# Substitutions at the interface of an antibody Fv and a STAS domain-containing protein

The surface covered by the starting antibody Fv was a largely helical face of its target, a STAS domain-containing protein. Alanine, leucine and isoleucine side chains lay there among polar and charged groups.

Target sequence: MSEAQLQEEGRSLKISGDLNRETVPDLMRQLEARLQQHPGEKICINLQAVTRSDSAGLALLVECRRLMRLQQGSLCFEGLPEQMQHMAQISGLTDFLR

Starting Fv: VH: QVQLTESGPGLVAPSQSLSITCTVSGFSLTSYSVHWVRQPPGKGLEWLVVILIDGIAYYNSALKSRLSISKDNSKSQVFLKMNSLQTDDTAMYYCARYGSDIYWGQGTTLTVSS VL: DIELTQSPATLSVTPGDSVSLSCRASQSVYLFLHWYQQKSHESPRLLIKYAFERASGIPSRFSGSGSGTDFTLSINSVETEDFGMYFCQQLFQLPLTFGGGTKLEIK

This is the structural model for those sequences.
Amino acid sequence: MSEAQLQEEGRSLKISGDLNRETVPDLMRQLEARLQQHPGEKICINLQAVTRSDSAGLALLVECRRLMRLQQGSLCFEGLPEQMQHMAQISGLTDFLR
Amino acid sequence: QVQLTESGPGLVAPSQSLSITCTVSGFSLTSYSVHWVRQPPGKGLEWLVVILIDGIAYYNSALKSRLSISKDNSKSQVFLKMNSLQTDDTAMYYCARYGSDIYWGQGTTLTVSS
Amino acid sequence: DIELTQSPATLSVTPGDSVSLSCRASQSVYLFLHWYQQKSHESPRLLIKYAFERASGIPSRFSGSGSGTDFTLSINSVETEDFGMYFCQQLFQLPLTFGGGTKLEIK
């Protein structure tokens, strides 16, 4: 059974577990609720504890950055696993994750 | 300024092998991946392969048995090889750098003919 | 492989007309869809990235919309320099397939 969790620590959000079409919808709902509380701020998402991801996981990150930009904030990403770095390069997201 | 330039043999006989070089400037191959795409005359675009920053490659499965890709980061060059050429491999071959913008080379024409 | 179907194959218009070009994916690609313009004897030029975001230097008359499987490129008030081929590409799943293209030509 795929599971994923979101933890908040100050201005940092930590995602853990598997990112796929079954886990991403609930994560997006949780992230949206948390990010909307920080208009105009810089928030970092830590992905070091992500164990597996498909392209739905990348879609999650793209949507989160869109949300923060719409509310004049910014998003940074930390600790991407090698698998996600490869998937990002394939999808043209090299600059996105820097 | 970012530039990519393809160079290849132009004309090759069927059953032979192709080697095309993409020479890049304005960015480092240690910072960006490079893709290859081809376009037969008067037709659409076909994605072939990407070589990632760390040198790992992902191939179009339809062509994987005939393609290989490598690079030399210090020379700013990416190398595409294709074996067992057929006449329907005739196309313009492009290299492209994907990122927040996408930069394409001017392309190099390959004609496979007797 | 994810198939991208572009329609119409050819669109004949007069400068000043507004047009919409369609790209439909055989399965969801979320927002992972790019639009390109290609003029005769030139390399492709990125117009719209990730369904709706204009690439650097692209005029505001170009816009993109859609997500999942149905995508639209809109050109408001076509100019003479806009005639040529338009392709979509999905970046969701290998191989990173392109659509067959739409030719925008002068009526």

All structures and effects on binding were computed predictions, not measurements. Numbering is sequential along each chain. Binder residues are marked heavy or light, and all others belong to the target. Each trial was compared with the parent sequence, the best design at that point.

## Trial 1. Heavy 33 and 98

Changing heavy Ser33 to Thr and heavy Tyr98 to Lys likely made the binder neither tighter nor looser than the parent sequence. The threonine settled against Gln89, while the lysine gave up the tyrosine's contact with Gly92. Heavy Tyr32 also parted from Asp95, suggesting that this contact was dispensable. Neither substitution was kept.

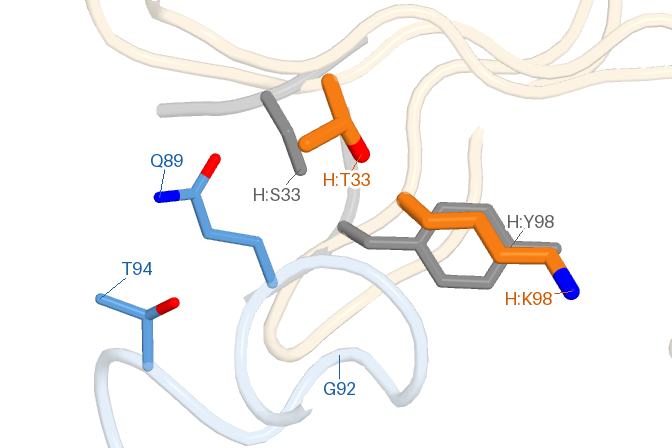
Heavy Tyr98 to Lys and heavy Ser33 to Thr, with old side chains gray, new ones orange, and target Gln89, Gly92 and Thr94 blue. Each close-up shows one of several predicted models, with close polar atoms joined by dashes; only those that persist from model to model count as bonds in the text.

## Trial 2. Heavy 54 and light 30

With heavy Asp54 to His and light Tyr30 to Thr, the target was predicted to be held equally tightly. The histidine lost the aspartate's hydrogen bond to His86 but removed a negative charge near Glu82, possibly an even exchange. Threonine still covered Ala56 and Ala59, as the larger tyrosine had. The parent sequence stood.

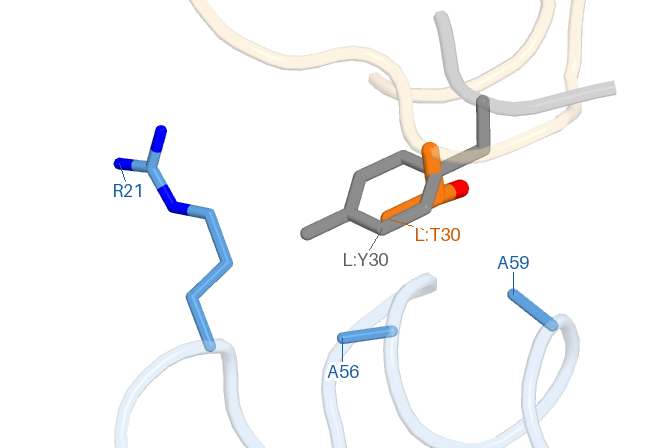
Light Tyr30 to Thr beside target Arg21, Ala56 and Ala59.

## Trial 3. Light 53 and 91

The variant carrying light Glu53 to Trp and light Leu91 to Ser had lower predicted affinity than the parent sequence. Tryptophan lay against Arg66 and Arg69, where glutamate had only grazed the latter. The serine added a hydrogen bond to the backbone of target Ser91, but light Leu96 left Ile90. Losing either an acid near the arginines or the leucine's nonpolar bulk may have outweighed the gains. Both substitutions were discarded.

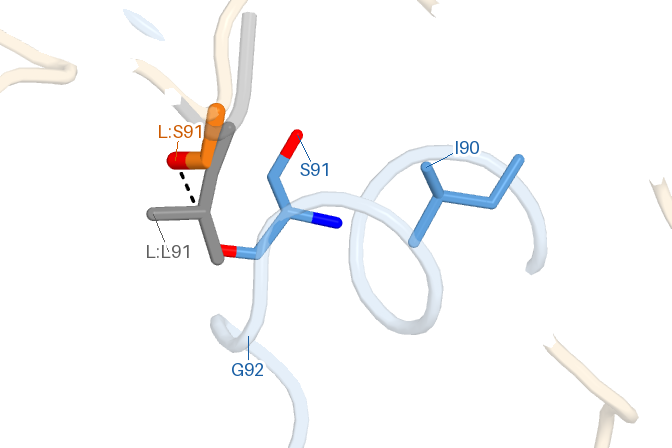
Light Leu91 to Ser beside target Ile90, Ser91 and Gly92.

## Trial 4. Light 94 and 96

Light Leu94 to Val with light Leu96 to His left predicted binding unchanged. Both leucines had rested on Ile90. The shorter valine largely withdrew, but the histidine stayed in contact and heavy Leu52 joined it, perhaps keeping Ile90 adequately covered. The parent sequence was retained.

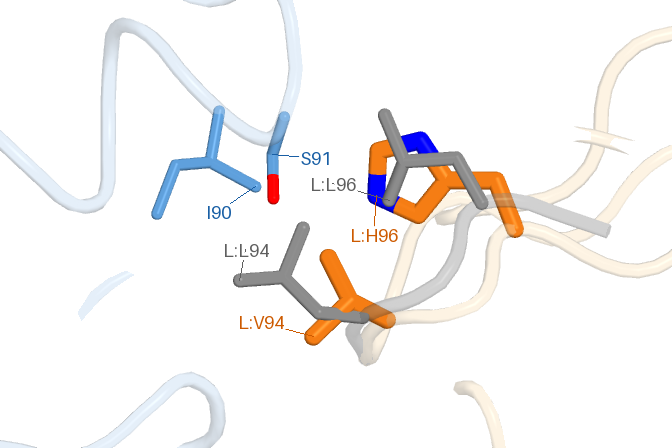
Light Leu96 to His and light Leu94 to Val near target Ile90 and Ser91.

## Trial 5. Heavy 31 and 53

Had heavy Ser31 to Glu and heavy Ile53 to Ser been adopted, the expected hold on the target would have been the same. Heavy position 31 lost its backbone hydrogen bond to Arg98. Heavy position 53 kept its backbone bond to Gln89 and traded packing for a second hydrogen bond, so its backbone may have mattered more than its side chain. Neither was carried forward.

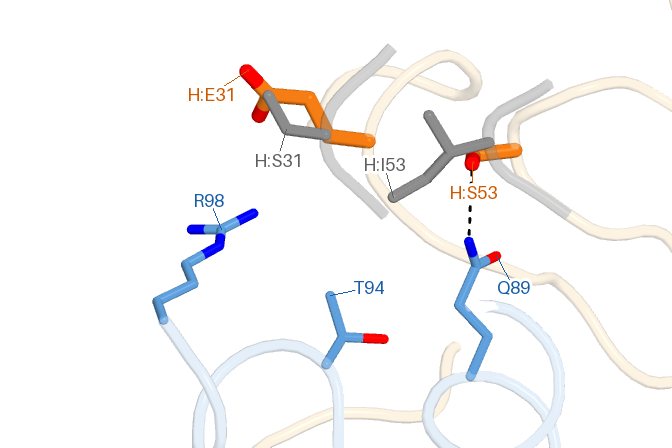
Heavy Ile53 to Ser and heavy Ser31 to Glu with target Gln89, Thr94 and Arg98.

## Trial 6. Heavy 98 and light 50

After heavy Tyr98 to Leu and light Tyr50 to Trp, computed affinity matched that of the parent sequence, which was retained. The leucine only brushed Gly92. Tryptophan preserved packing against Leu93 but, lacking the tyrosine hydroxyl, lost the hydrogen bonds to the backbone of target Ser91 and Gly92. Those bonds appeared inessential.

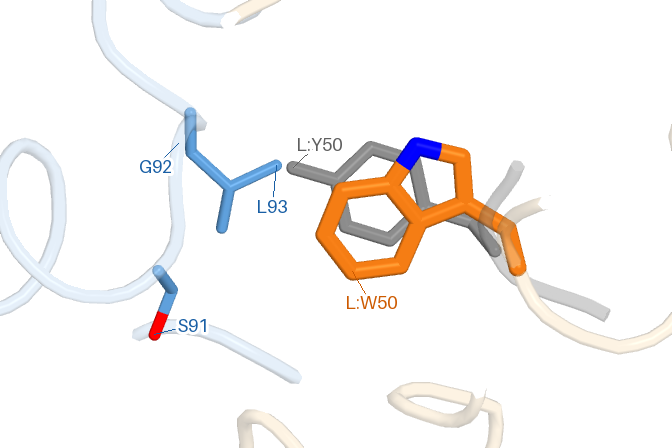
Light Tyr50 to Trp beside target Ser91, Gly92 and Leu93.

## Trial 7. Heavy 98 and light 52

Heavy Tyr98 to Trp and light Phe52 to Glu made the modelled binder neither tighter nor looser. Tryptophan rested on Gly92 as tyrosine had. Glutamate surrendered the ring's packing against Arg66 and formed no salt bridge despite its complementary charge. New contacts elsewhere, including light Leu31 with Val62, may have compensated. The pair was set aside.

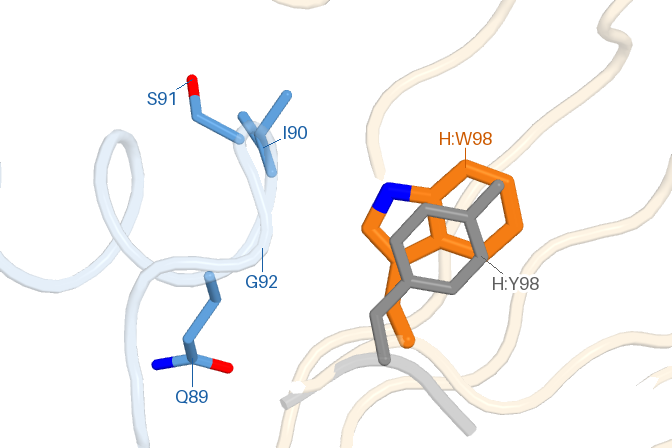
Heavy Tyr98 to Trp with target Gln89, Ile90, Ser91 and Gly92.

## Trial 8. Heavy 33 and 52

With heavy Ser33 to Met and heavy Leu52 to Ser, the target was predicted to be held far more weakly. Methionine reached Gln89 and Ile90, but the small serine could not replace leucine's packing against His86 and Gln89. Heavy Ile53 lost its backbone hydrogen bond to Gln89, and heavy Tyr32 left Asp95. A disturbed fit around Gln89 was a plausible cause, though either substitution could have produced it. Both were rejected.

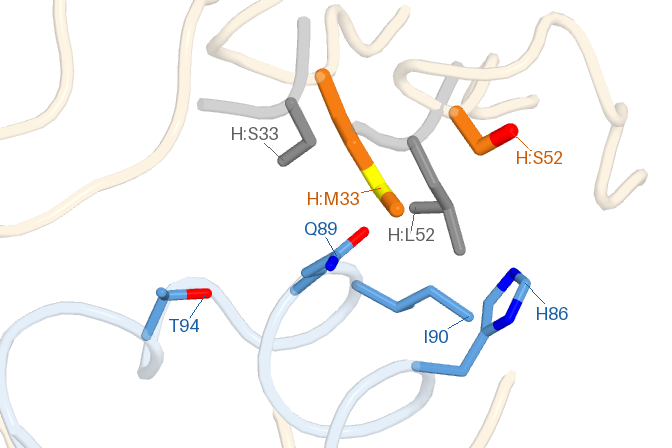
Heavy Ser33 to Met and heavy Leu52 to Ser with target His86, Gln89, Ile90 and Thr94.

## Trial 9. Heavy 54 and light 31

The variant with heavy Asp54 to Tyr and light Leu31 to Asp had about the same predicted affinity as the parent sequence. Tyrosine lost the bond to His86 and found no stable partner. The new aspartate replaced packing against Arg66 with a salt bridge, but repulsion from nearby Glu63 may have cancelled any benefit. Neither was kept.

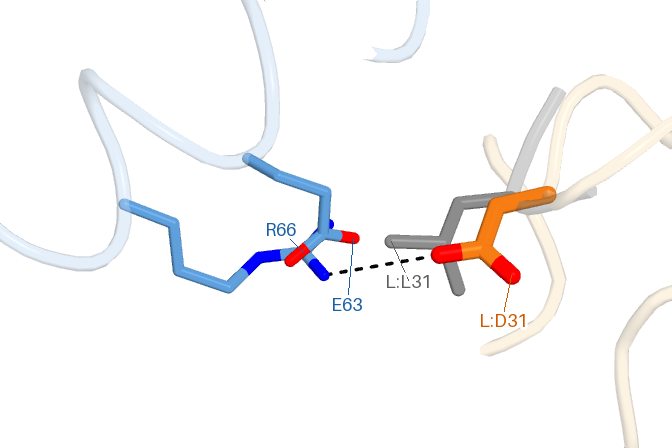
Light Leu31 to Asp near target Glu63 and Arg66.

## Trial 10. Light 30 and 50

Light Tyr30 to Met with light Tyr50 to Thr was predicted to make a looser binder. Methionine maintained contact with Ala56 and Ala59. Threonine scarcely reached Leu93 and lost the hydrogen bonds to the target backbone, although these had also disappeared without penalty in trial 6. The contacts did not clearly explain the decline, and the parent sequence stood.

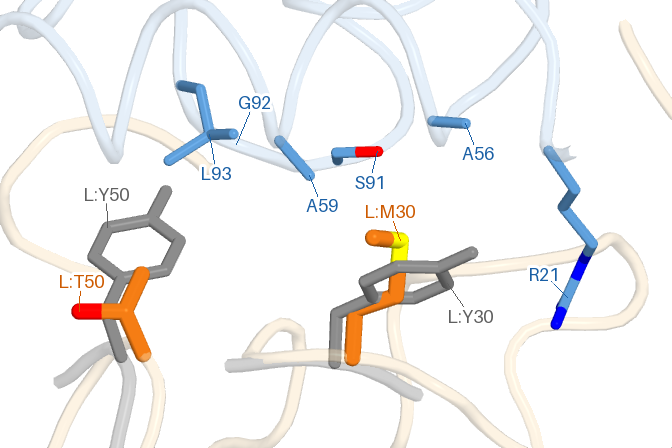
Light Tyr30 to Met and light Tyr50 to Thr with target Arg21, Ala56, Ala59 and Ser91 through Leu93.

## Trial 11. Heavy 31 and light 31

On changing heavy Ser31 to Thr and light Leu31 to Gly, the target was expected to be held just as tightly. The backbone hydrogen bond to Arg98 disappeared, and glycine offered no side chain to lay against Arg66. Neither arginine contact seemed critical. The substitutions were not carried forward.

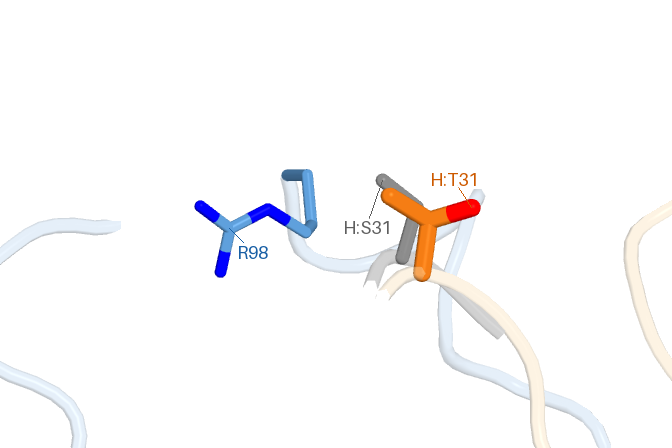
Heavy Ser31 to Thr beside target Arg98.

## Trial 12. Heavy 52 and light 53

With heavy Leu52 to Arg and light Glu53 to Pro, computed affinity was far below that of the parent sequence. Arginine hydrogen-bonded to His86 and touched Ile90 but abandoned Gln89, while proline lost a marginal contact with Arg69. As in trial 8, the heavy Ile53 backbone bond to Gln89 broke. This recurrence implicated the loss of heavy Leu52, although proline might have contributed. Both were rejected.

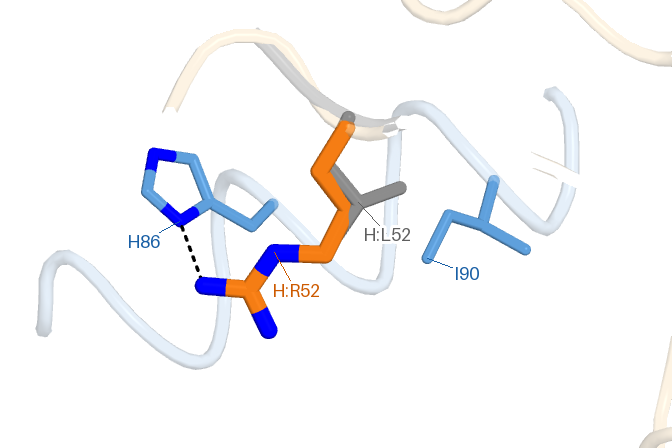
Heavy Leu52 to Arg near target His86 and Ile90, with the old binder superimposed on the new pose.

## Trial 13. Heavy 99 and light 30

Heavy Gly99 to Asp and light Tyr30 to Trp were predicted to make a tighter binder. Where glycine had made little contact, aspartate packed against Thr94 and Asp95 and hydrogen-bonded to their backbone, despite the like charge of Asp95. Tryptophan still covered Ala56 and Ala59 and extended onto Arg21, Val24 and Pro25. Either gain could have outweighed the lost bonds between heavy Ser100 and Asp95. Both substitutions entered the parent sequence.

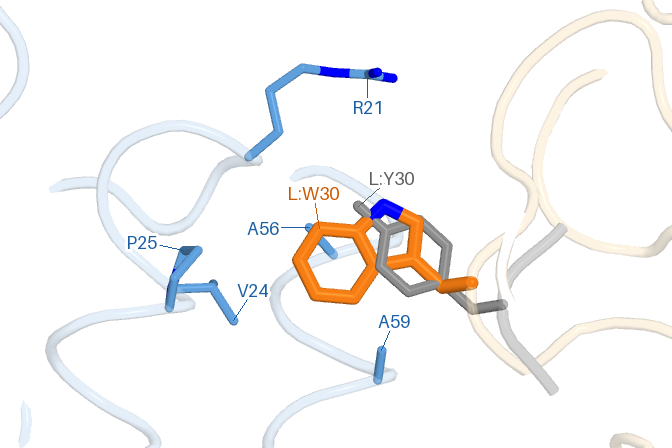
Light Tyr30 to Trp with target Arg21, Val24, Pro25, Ala56 and Ala59.

## Trial 14. Light 30 and 32

With light Trp30 to Phe and light Phe32 to Leu, the target was predicted to be held more tightly still. The new phenylalanine kept all of tryptophan's partners except Pro25. Leucine retained Ser55 and Ala59 but released target Leu58, Ser91 and Leu93. The smaller side chains may have let the loop seat better, since light Ser28 gained a backbone hydrogen bond to Arg21 and light Leu31 reached Ala59. This variant became the parent sequence.

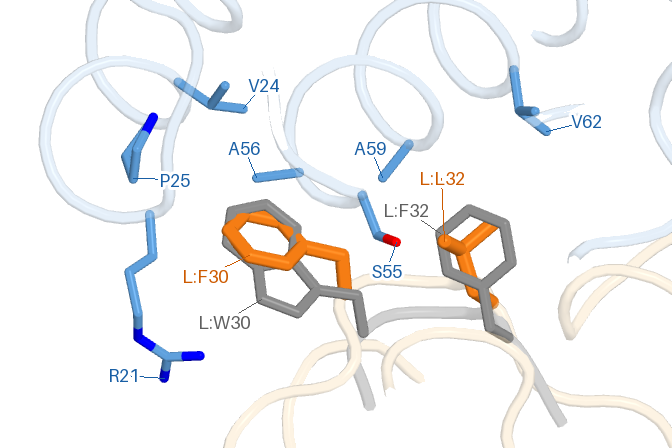
Light Trp30 to Phe and light Phe32 to Leu with target Arg21, Val24, Pro25, Ser55, Ala56, Ala59 and Val62.

## Trial 15. Heavy 56 and light 28

The variant carrying heavy Ile56 to Pro and light Ser28 to Asn had essentially unchanged modelled affinity. Proline removed only a glancing contact with His86. The asparagine lacked the recently acquired backbone bond to Arg21, arguing against that bond alone explaining the preceding gain. Neither was kept.

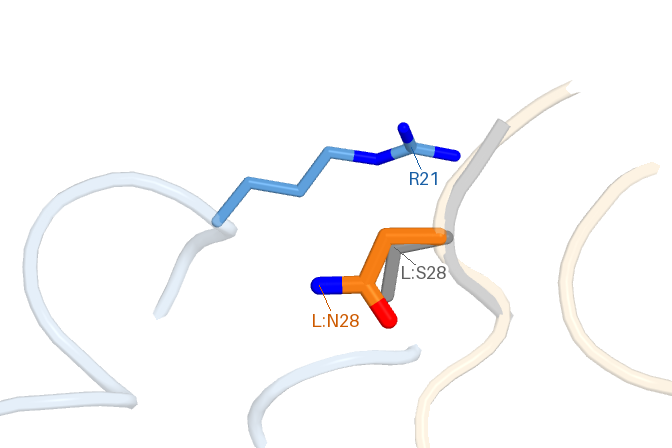
Light Ser28 to Asn beside target Arg21.

## Trial 16. Light 28 and 50

Light Ser28 to Arg with light Tyr50 to Asp made predicted binding neither tighter nor looser. Arginine forfeited the bond to Arg21. Aspartate stayed against Val62 but lost Leu93 and the hydrogen bonds to the target backbone. Light Phe30 reached Met28 and heavy Ser31 regained its bond to Arg98, perhaps compensating. The parent sequence stood.

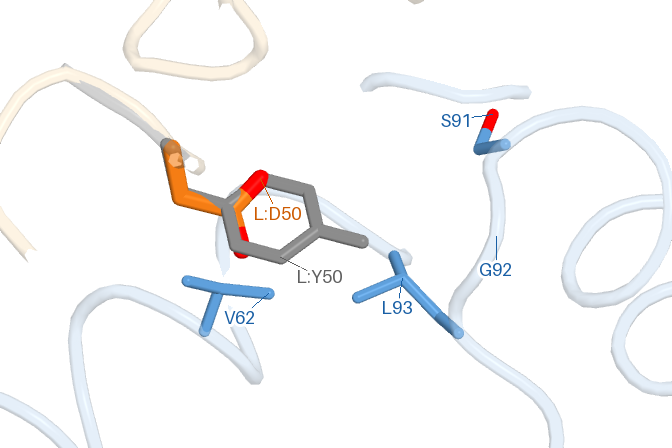
Light Tyr50 to Asp with target Val62, Ser91, Gly92 and Leu93.

## Trial 17. Light 91 and 92

Had light Leu91 to Phe and light Phe92 to Tyr been adopted, the predicted hold would have been equally tight. Tyrosine reproduced the contacts with Ser55 and Ala56. The new phenylalanine reached Leu93 but lost the backbone bond to target Ser91, and light Tyr50 and heavy Asp54 also lost hydrogen bonds. Added packing may have balanced these losses. Neither was carried forward.

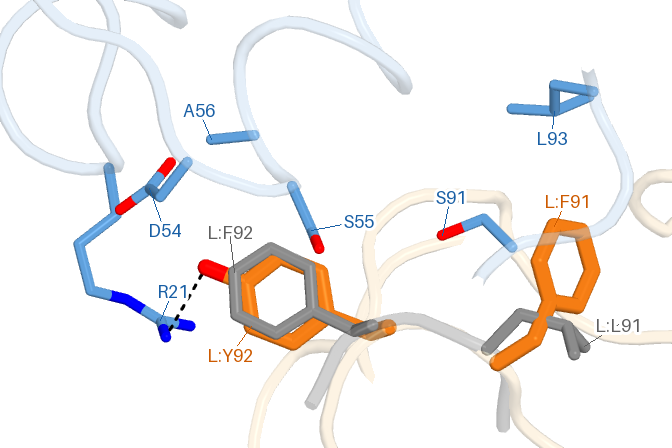
Light Phe92 to Tyr and light Leu91 to Phe with target Arg21, Asp54, Ser55, Ala56, Ser91 and Leu93.

## The resulting design and the target's preferences

The best design came from trial 14. It differed from the start by heavy Gly99 to Asp, light Tyr30 to Phe and light Phe32 to Leu. Its predicted binding was far better than at the start, and its interface was modelled with confidence.

Final Fv: VH: QVQLTESGPGLVAPSQSLSITCTVSGFSLTSYSVHWVRQPPGKGLEWLVVILIDGIAYYNSALKSRLSISKDNSKSQVFLKMNSLQTDDTAMYYCARYDSDIYWGQGTTLTVSS VL: DIELTQSPATLSVTPGDSVSLSCRASQSVFLLLHWYQQKSHESPRLLIKYAFERASGIPSRFSGSGSGTDFTLSINSVETEDFGMYFCQQLFQLPLTFGGGTKLEIK

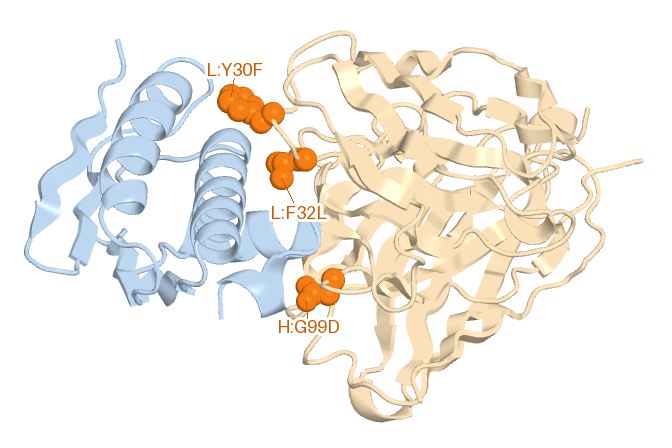
The final complex, with the target pale blue, the binder pale orange and side chains that differ from the start as orange spheres.

The predictions favored a binder that preserved the fit around His86 and Gln89, with leucine at heavy 52, a small residue at heavy 33 and the backbone hydrogen bond from heavy 53. They also favored aspartate at heavy 99 against the backbone of Thr94 and Asp95, and a hydrophobic ring at light 30 spanning Arg21, Val24, Ala56 and Ala59, best as phenylalanine alongside leucine at light 32. Heavy Tyr58 and light Leu94 and Leu96 covered Ile90, while light 91 and 92 tolerated an exchange of bulky side chains. Because substitutions came in pairs, these individual assignments remained inferences.

Heavy 31, 54 and 98 and light 28 and 31 accepted varied chemistry without predicted benefit. The combinations to avoid were chiefly those placing serine or arginine at heavy 52, followed by light Trp53 with light Ser91 and light Met30 with light Thr50. An added hydrogen bond or salt bridge did not by itself ensure tighter predicted binding.